The target was an N-acetyltransferase from Planococcaceae.

Target sequence: MDLIHKPVITGQNLTLRPFKEDDLQAIKISLQDQEVIRLTGSSGEFDEEKVNQWYLTRNSQADRIDLAIVDHETQSVVGEVVVNELDFSSNSMNFRILIGQKGRNKGLGTEALSLITKYLFEEIKLDKITLSVFLFNPRALHLYKKAGFTEEYIERTELNHGEFADEVFMSLSIEQWKQSH

Starting antibody Fv, with heavy (HC) and light (LC) chains each numbered sequentially: VH: DVQLQESGPSLVKPSQTLSLTCSVTGDSMRGRLWSWIRKFPGNRLEYMGYVSYTGNAYYNPSLKSRISITRDTSKNQYYLDLNSVTTEDTATYYCANYLLDYWGQGTLVTVSA VL: DIVLTQSPATLSVTPGNSVSLSCRASQSIDSDLHWYQQKSHESPRLLIKYARRSASGIPSRFRGRGRGTRFRLSINSVETEDFGMYFCQQRPAQDRTFGGGTKLEIK

In silico complex, binder last:
Amino acid sequence: MDLIHKPVITGQNLTLRPFKEDDLQAIKISLQDQEVIRLTGSSGEFDEEKVNQWYLTRNSQADRIDLAIVDHETQSVVGEVVVNELDFSSNSMNFRILIGQKGRNKGLGTEALSLITKYLFEEIKLDKITLSVFLFNPRALHLYKKAGFTEEYIERTELNHGEFADEVFMSLSIEQWKQSH
Amino acid sequence: DVQLQESGPSLVKPSQTLSLTCSVTGDSMRGRLWSWIRKFPGNRLEYMGYVSYTGNAYYNPSLKSRISITRDTSKNQYYLDLNSVTTEDTATYYCANYLLDYWGQGTLVTVSA
Amino acid sequence: DIVLTQSPATLSVTPGNSVSLSCRASQSIDSDLHWYQQKSHESPRLLIKYARRSASGIPSRFRGRGRGTRFRLSINSVETEDFGMYFCQQRPAQDRTFGGGTKLEIK
Repeated sequence: MDLIHKPVITGQNLTLRPFKEDDLQAIKISLQDQEVIRLTGSSGEFDEEKVNQWYLTRNSQADRIDLAIVDHETQSVVGEVVVNELDFSSNSMNFRILIGQKGRNKGLGTEALSLITKYLFEEIKLDKITLSVFLFNPRALHLYKKAGFTEEYIERTELNHGEFADEVFMSLSIEQWKQSH
Repeated sequence: DVQLQESGPSLVKPSQTLSLTCSVTGDSMRGRLWSWIRKFPGNRLEYMGYVSYTGNAYYNPSLKSRISITRDTSKNQYYLDLNSVTTEDTATYYCANYLLDYWGQGTLVTVSA
Repeated sequence: DIVLTQSPATLSVTPGNSVSLSCRASQSIDSDLHWYQQKSHESPRLLIKYARRSASGIPSRFRGRGRGTRFRLSINSVETEDFGMYFCQQRPAQDRTFGGGTKLEIK
């Protein structure tokens, strides 16, 4: 398992690659998107310097993979893929996709999910990928079910602002993935 | 089971180099990344840094000019060297894996004239 | 640098009661927040990883929650073995900072 070297994964309509300094403007726009704030439970507070440091240091973290989603049509960053929560006991990691308004409704989420799951199972050799999605996000829930993720449980989760929402926890095992691929 | 054990001197004089060894046994470590942490009097914990399986190291910026973390895979050991110590480096030193779910028992190092 | 602020510094509780410990990050760290217990003369013990996931062998009375900048550790029906120090830790910044700790003591 090598999480130190961050990949470049080229698909048909997008490329997943490590973040660059030039991406910061597009990232800041995405973080201020009201739909993104709602779907992530963000506080809405924004410190530009701290955001810069976060994204510029993501490539040096040895227990996660953070990739920009670059749309081939526009050559612009439209989102990110986050792979985190490394767990040695289950040989698993957590996954999250965020796509800003400029990247929605183009099938980029489906393609990004397919590319990253293949990489995690084949190159990183995980046994399981986990994720969660709020019930109020039916688009993402549909995406994950269609990709073969199965629901494990639902939990009422406190959001960053002290509000609560129902969160669906899902997983995809390497065995399930191999059966459909 | 993974076991980590610190060894080294319990007393070091100011301006000297503090040198510790962590011995790793068992098969649960996956062999990737190895950390040093210290706890000061007054219950303050400080992450010191790690060494990777490629030999690359990361150091807490507060210690950057003084710290070295190295490993010897043939001995299944990794090492802490802290240069130019002062009495403020008196602490209990722990080795741990990268995710900090396995810790050694700790060794108290006193820096005193 | 990411600063973690734990509150309260000391929490006195009668066994059987429930408590909640707070950890606030100076910037968003997503879910990359971890809770440790340390009793006198022992090494730190991982309780909760990634804000909400129990570590192996941890009693269900320990629960973590939060995302972003605000995190809590709850202990339902505190037992006498639970008294000691509790630390939160972040990993996204390279210094992987610990909070200053909360001491849980008998009332």

All structures and changes in binding were computed, not measured.

The first mutant changed R to S at HC position 30, in CDR-H1, where the arginine had no stable contact with the target. The predicted effect was positive, and this became the working design. The serine made no stable contact either, although HC Y53 gained a hydrogen bond to the backbone of target L3. Any benefit was probably indirect.

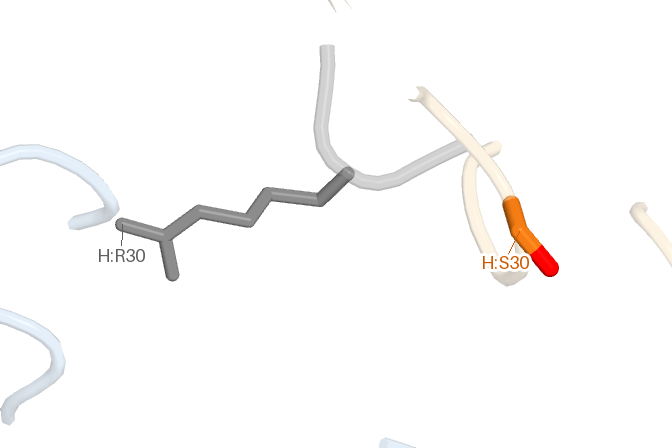
R to S at HC position 30, old binder overlaid on the new pose, with the old side chain gray, the new one orange and no target residue (blue in other close-ups) near enough to draw. Each close-up shows one of several predicted models, with close polar atoms joined by dashes; a bond that most other predictions lack is treated as absent in the text.

The next mutant combined L to F at HC position 99 (CDR-H3) with Q to I at LC position 27 (CDR-L1). The leucine had packed against target D63, L86 and F88, and the glutamine against target K50. The calculation strongly disfavored the pair. Both replacements kept those partners, and the isoleucine added target V51, but hydrogen bonds from HC Y53 and LC S26 disappeared. Neither edit could be blamed individually.

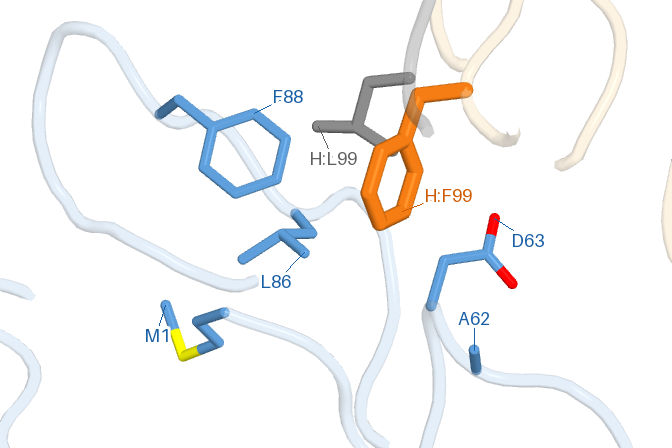
L to F at HC position 99, with target D63, L86 and F88.

HC L99, lying against target D63, L86 and F88, was then changed on its own, L to Y. This edit was expected to hurt. The tyrosine kept that packing and hydrogen-bonded to the backbone of target M1, while HC Y53 lost contact with target L3 and I4. The larger ring may have disturbed the fit nearby.

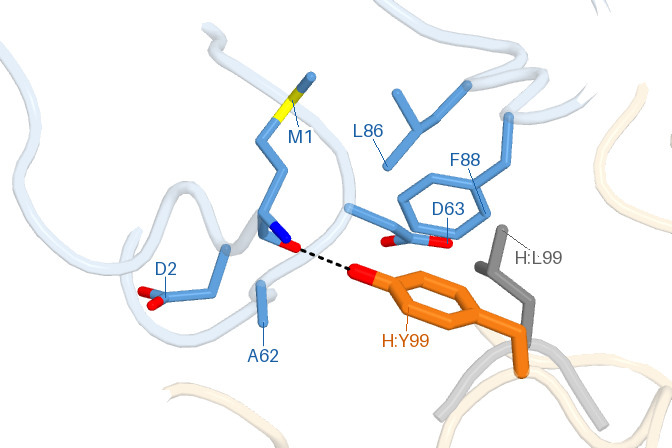
L to Y at HC position 99, with target M1, D63, L86 and F88.

Y to R at HC position 98 replaced a CDR-H3 tyrosine that packed against target A62 and D63 and hydrogen-bonded to the A62 backbone. By the model, the mutant was much less likely to bind. It could not be placed reliably on the target, suggesting that a flexible cation was a poor substitute for the ring, even beside an aspartate.

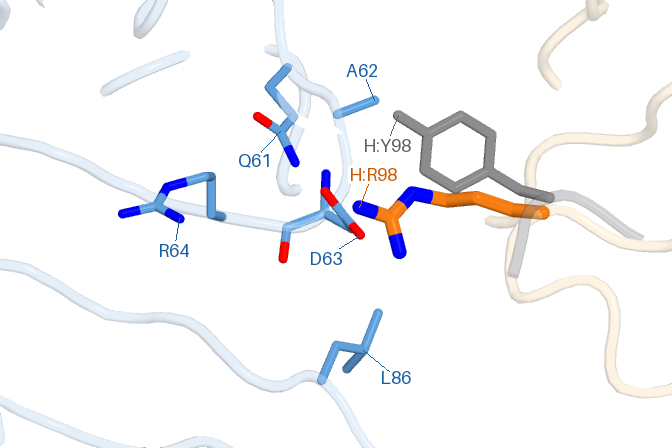
Y to R at HC position 98, overlaid on the earlier pose, with target A62, D63 and R64.

In CDR-L3, P to L at LC position 92 replaced a proline that rested on target W54 and made a backbone hydrogen bond to target R58. The predicted effect was negative. The leucine still met W54, but its backbone bonded to target Q61 instead, and LC S26 lost its bond to target K50. Proline's rigidity may have helped position the loop.

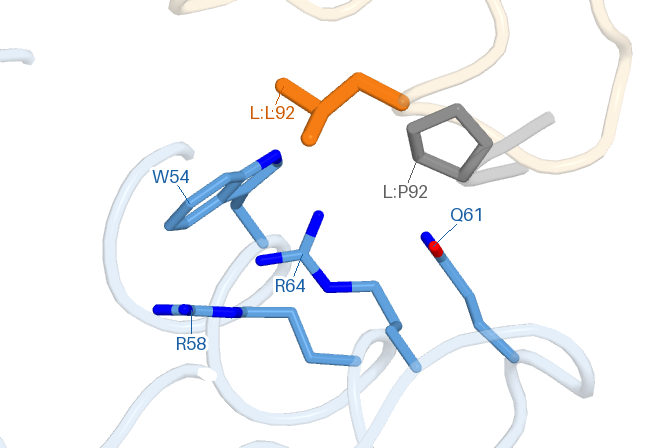
P to L at LC position 92, with target W54, R58 and Q61.

The neighboring edit, A to M at LC position 93, replaced an alanine with no persistent target contact. The calculation favored it, and it entered the working design. The methionine packed against target Q53 and W54, and LC Q94 gained a hydrogen bond to the backbone of target S60. The long, nonpolar side chain probably covered helix surface that alanine could not reach.

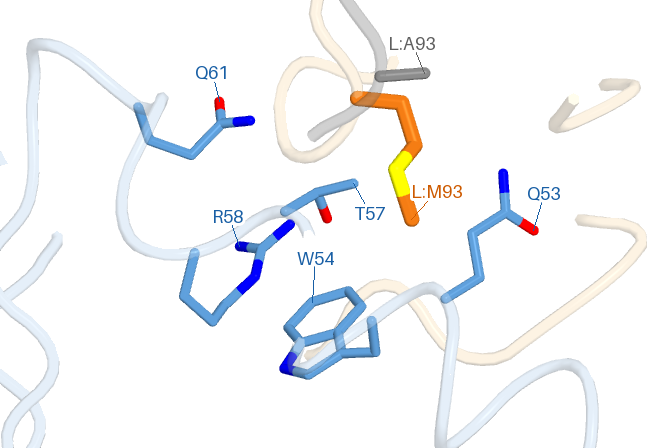
A to M at LC position 93, with target Q53, W54 and T57.

Y to K at HC position 98 was paired with Y to F at LC position 50 (CDR-L2). The HC tyrosine had packed against target A62 and D63; the LC tyrosine had packed against target E85 and L86 and hydrogen-bonded to the L86 backbone. The predicted effect was strongly negative. No dependable pose emerged, echoing the arginine at HC position 98, so the cost of removing the LC hydroxyl remained unknown.

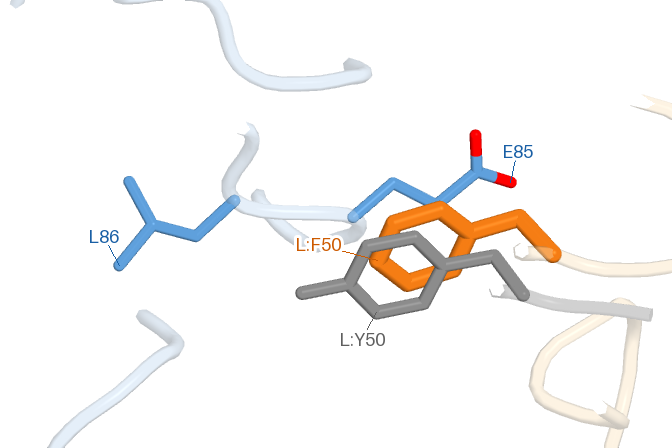
Y to F at LC position 50, with target E85 and L86.

Another mutant carried Q to Y at LC position 27, where the glutamine lay against target K50. It was expected to hurt considerably. The tyrosine also packed against K50, and polar contacts were gained elsewhere, so the contacts did not explain the result.

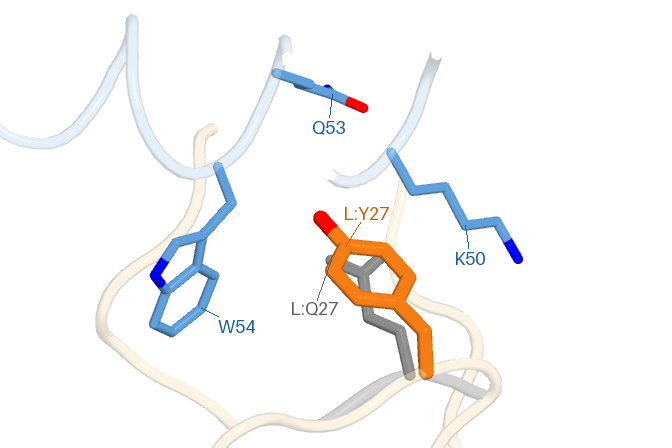
Q to Y at LC position 27, with target K50, Q53 and W54.

L to Y at HC position 99 was next combined with P to L at LC position 92. The leucine had touched target L86 and F88, and the proline target W54, R58 and Q61. This mutant was less likely to bind, by the model, as each edit had been alone. Packing persisted, but hydrogen bonds to target K50, R58 and L86 were lost, perhaps reflecting a shifted fit.

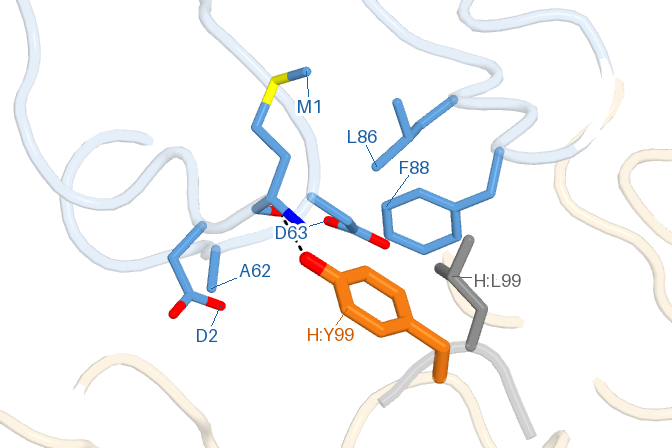
L to Y at HC position 99, with target D63, L86 and F88.

D to I at LC position 30 replaced a CDR-L1 aspartate that formed a salt bridge with target R96. The calculation weighed heavily against it. The isoleucine packed against target T40, and LC S28 gained contacts, but these apparently could not make up for the missing charge pair.

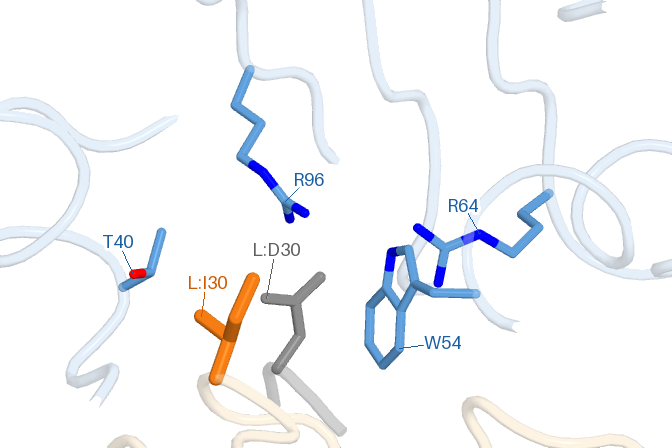
D to I at LC position 30, with target T40, R64 and R96.

The same partner of target R96 was then edited from D to S at LC position 30. The predicted effect was strongly negative. The serine held no lasting contact, suggesting that a small polar group could not stand in for the carboxylate.

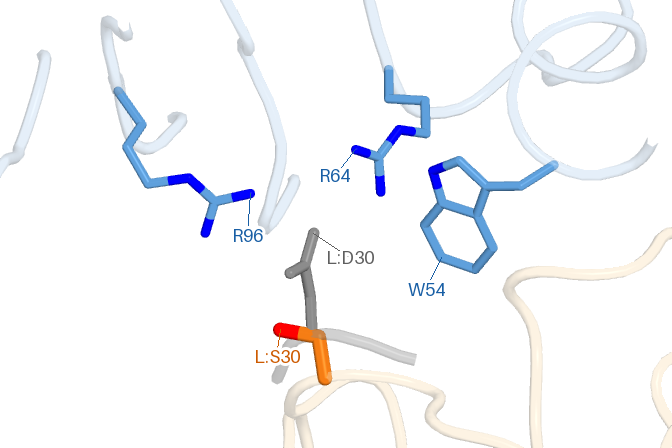
D to S at LC position 30, with target W54, R64 and R96.

One mutant joined R to M at LC position 53 (CDR-L2) with P to Q at LC position 92. The arginine had formed salt bridges with target E85 and D87, and the proline had contacted target W54, R58 and Q61. The pair was expected to hurt. The methionine only grazed D87, while the glutamine kept W54 but lacked the backbone hydrogen bonds. Either loss could have contributed.

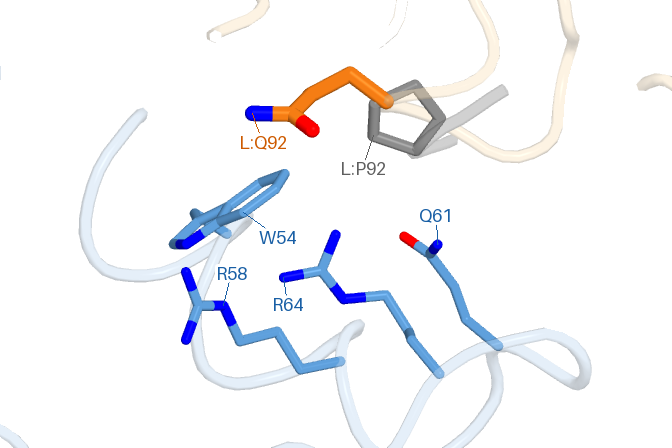
P to Q at LC position 92, with target W54, R58 and Q61.

D to N at LC position 30 put an amide in place of the carboxylate paired with target R96. By the model, binding became far less likely. The asparagine made only marginal contact with target W54 and R96. Because it closely matches aspartate in size, charge was probably what mattered.

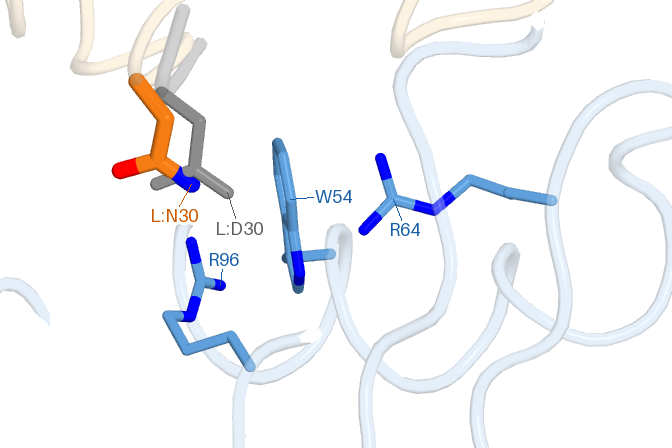
D to N at LC position 30, with target W54, R64 and R96.

T to S at HC position 54 (CDR-H2) accompanied Y to D at HC position 98. The threonine had brushed target I4 and H5, and the tyrosine had packed against target A62 and D63. The mutant was strongly disfavored by the calculation. The serine had no stable partner, the aspartate scarcely reached target F88, and HC Y53 lost target D2 and I4. Losing the ring and placing an acid near D63 were plausible causes, though the edits were not separated.

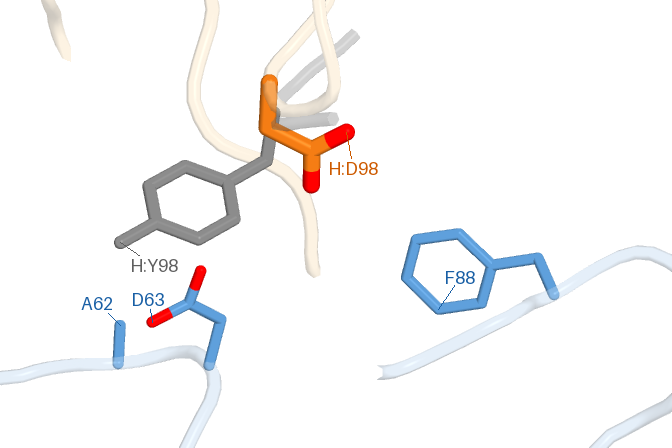
Y to D at HC position 98, with target A62, D63 and F88.

G to K at HC position 31 was made together with S to R at LC position 31. The glycine had lightly touched target M1, and the serine target E85. The predicted effect was positive, and both edits joined the working design. The lysine stayed at the fringe of M1, whereas the arginine formed salt bridges with target E85 and E167. Matching this acidic patch was a likely benefit, but neither edit was tested alone.

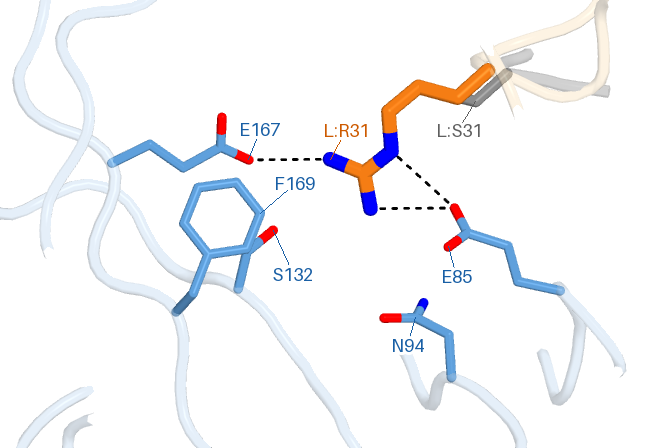
S to R at LC position 31, with target E85, E167 and F169.

Y to W at LC position 50 enlarged the ring that packed against target E85 and L86 and hydrogen-bonded to the L86 backbone. The edit was expected to hurt badly. The tryptophan retained only E85, and HC Y98 lost its hydrogen bond to target A62. Tyrosine's shape and hydroxyl seemed better suited to this site.

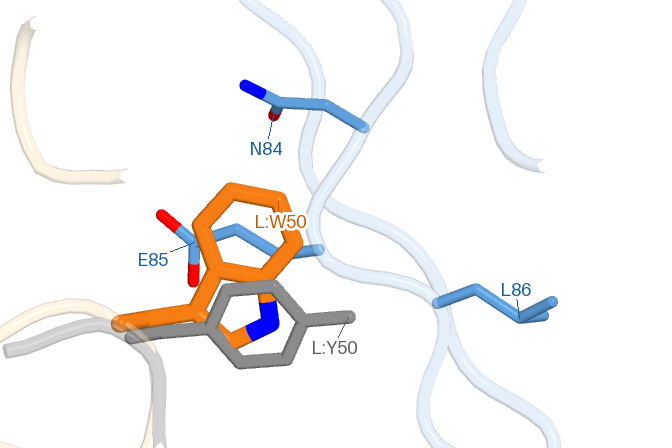
Y to W at LC position 50, with target N84, E85 and L86.

Y to S at HC position 53 was combined with D to E at LC position 30. The tyrosine had hydrogen-bonded to target D2 and packed against D2 and I4, and the aspartate had paired with target R96. The calculation favored this mutant, which became the working design. The serine bonded to D2 through both backbone and side chain. The glutamate formed salt bridges with target R64 and R96, hydrogen-bonded to target N84 and packed against target W54, although LC R31 lost target E85 and LC R67 lost target E167. Keeping the charge with longer reach probably helped, but the two edits' contributions were not isolated.

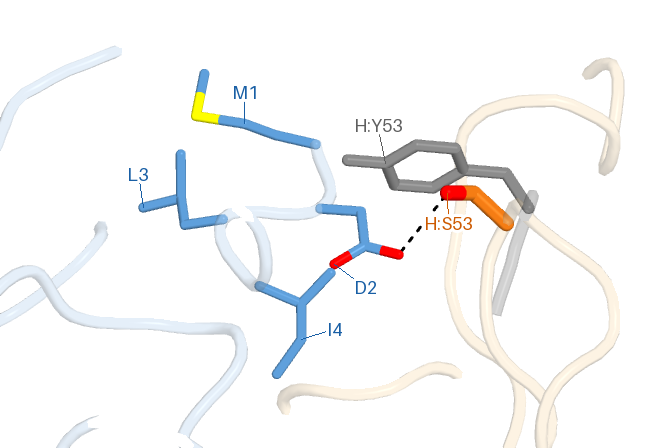
Y to S at HC position 53, with target M1, D2 and I4.

That mutant was the best overall, with a confidently modelled interface and much better predicted binding than the start. It carried HC S30, K31 and S53, and LC E30, R31 and M93.

Final sequence: VH: DVQLQESGPSLVKPSQTLSLTCSVTGDSMSKRLWSWIRKFPGNRLEYMGYVSSTGNAYYNPSLKSRISITRDTSKNQYYLDLNSVTTEDTATYYCANYLLDYWGQGTLVTVSA VL: DIVLTQSPATLSVTPGNSVSLSCRASQSIERDLHWYQQKSHESPRLLIKYARRSASGIPSRFRGRGRGTRFRLSINSVETEDFGMYFCQQRPMQDRTFGGGTKLEIK

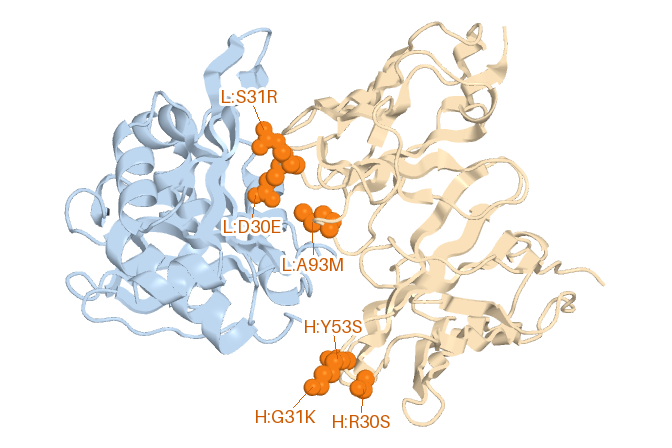
The final complex, with the target pale blue, the binder pale orange and side chains differing from the start as orange spheres.

For this target, the predictions favored an acid at LC position 30 facing target R64 and R96, and basic residues at LC positions 31, 49 and 53 facing target E167, D87 and E85. They favored LC P92 and M93 against target W54, and tyrosines at HC position 98, on target A62 and D63, and LC position 50, on target E85 and L86. HC L99 suited target L86 and F88, LC Q27 suited target K50, and a serine at HC position 53 could hydrogen-bond to target D2. The calculations argued against neutralizing LC position 30, placing a charge at HC position 98, replacing LC P92, or introducing larger aromatic side chains at HC position 99 and LC positions 27 and 50.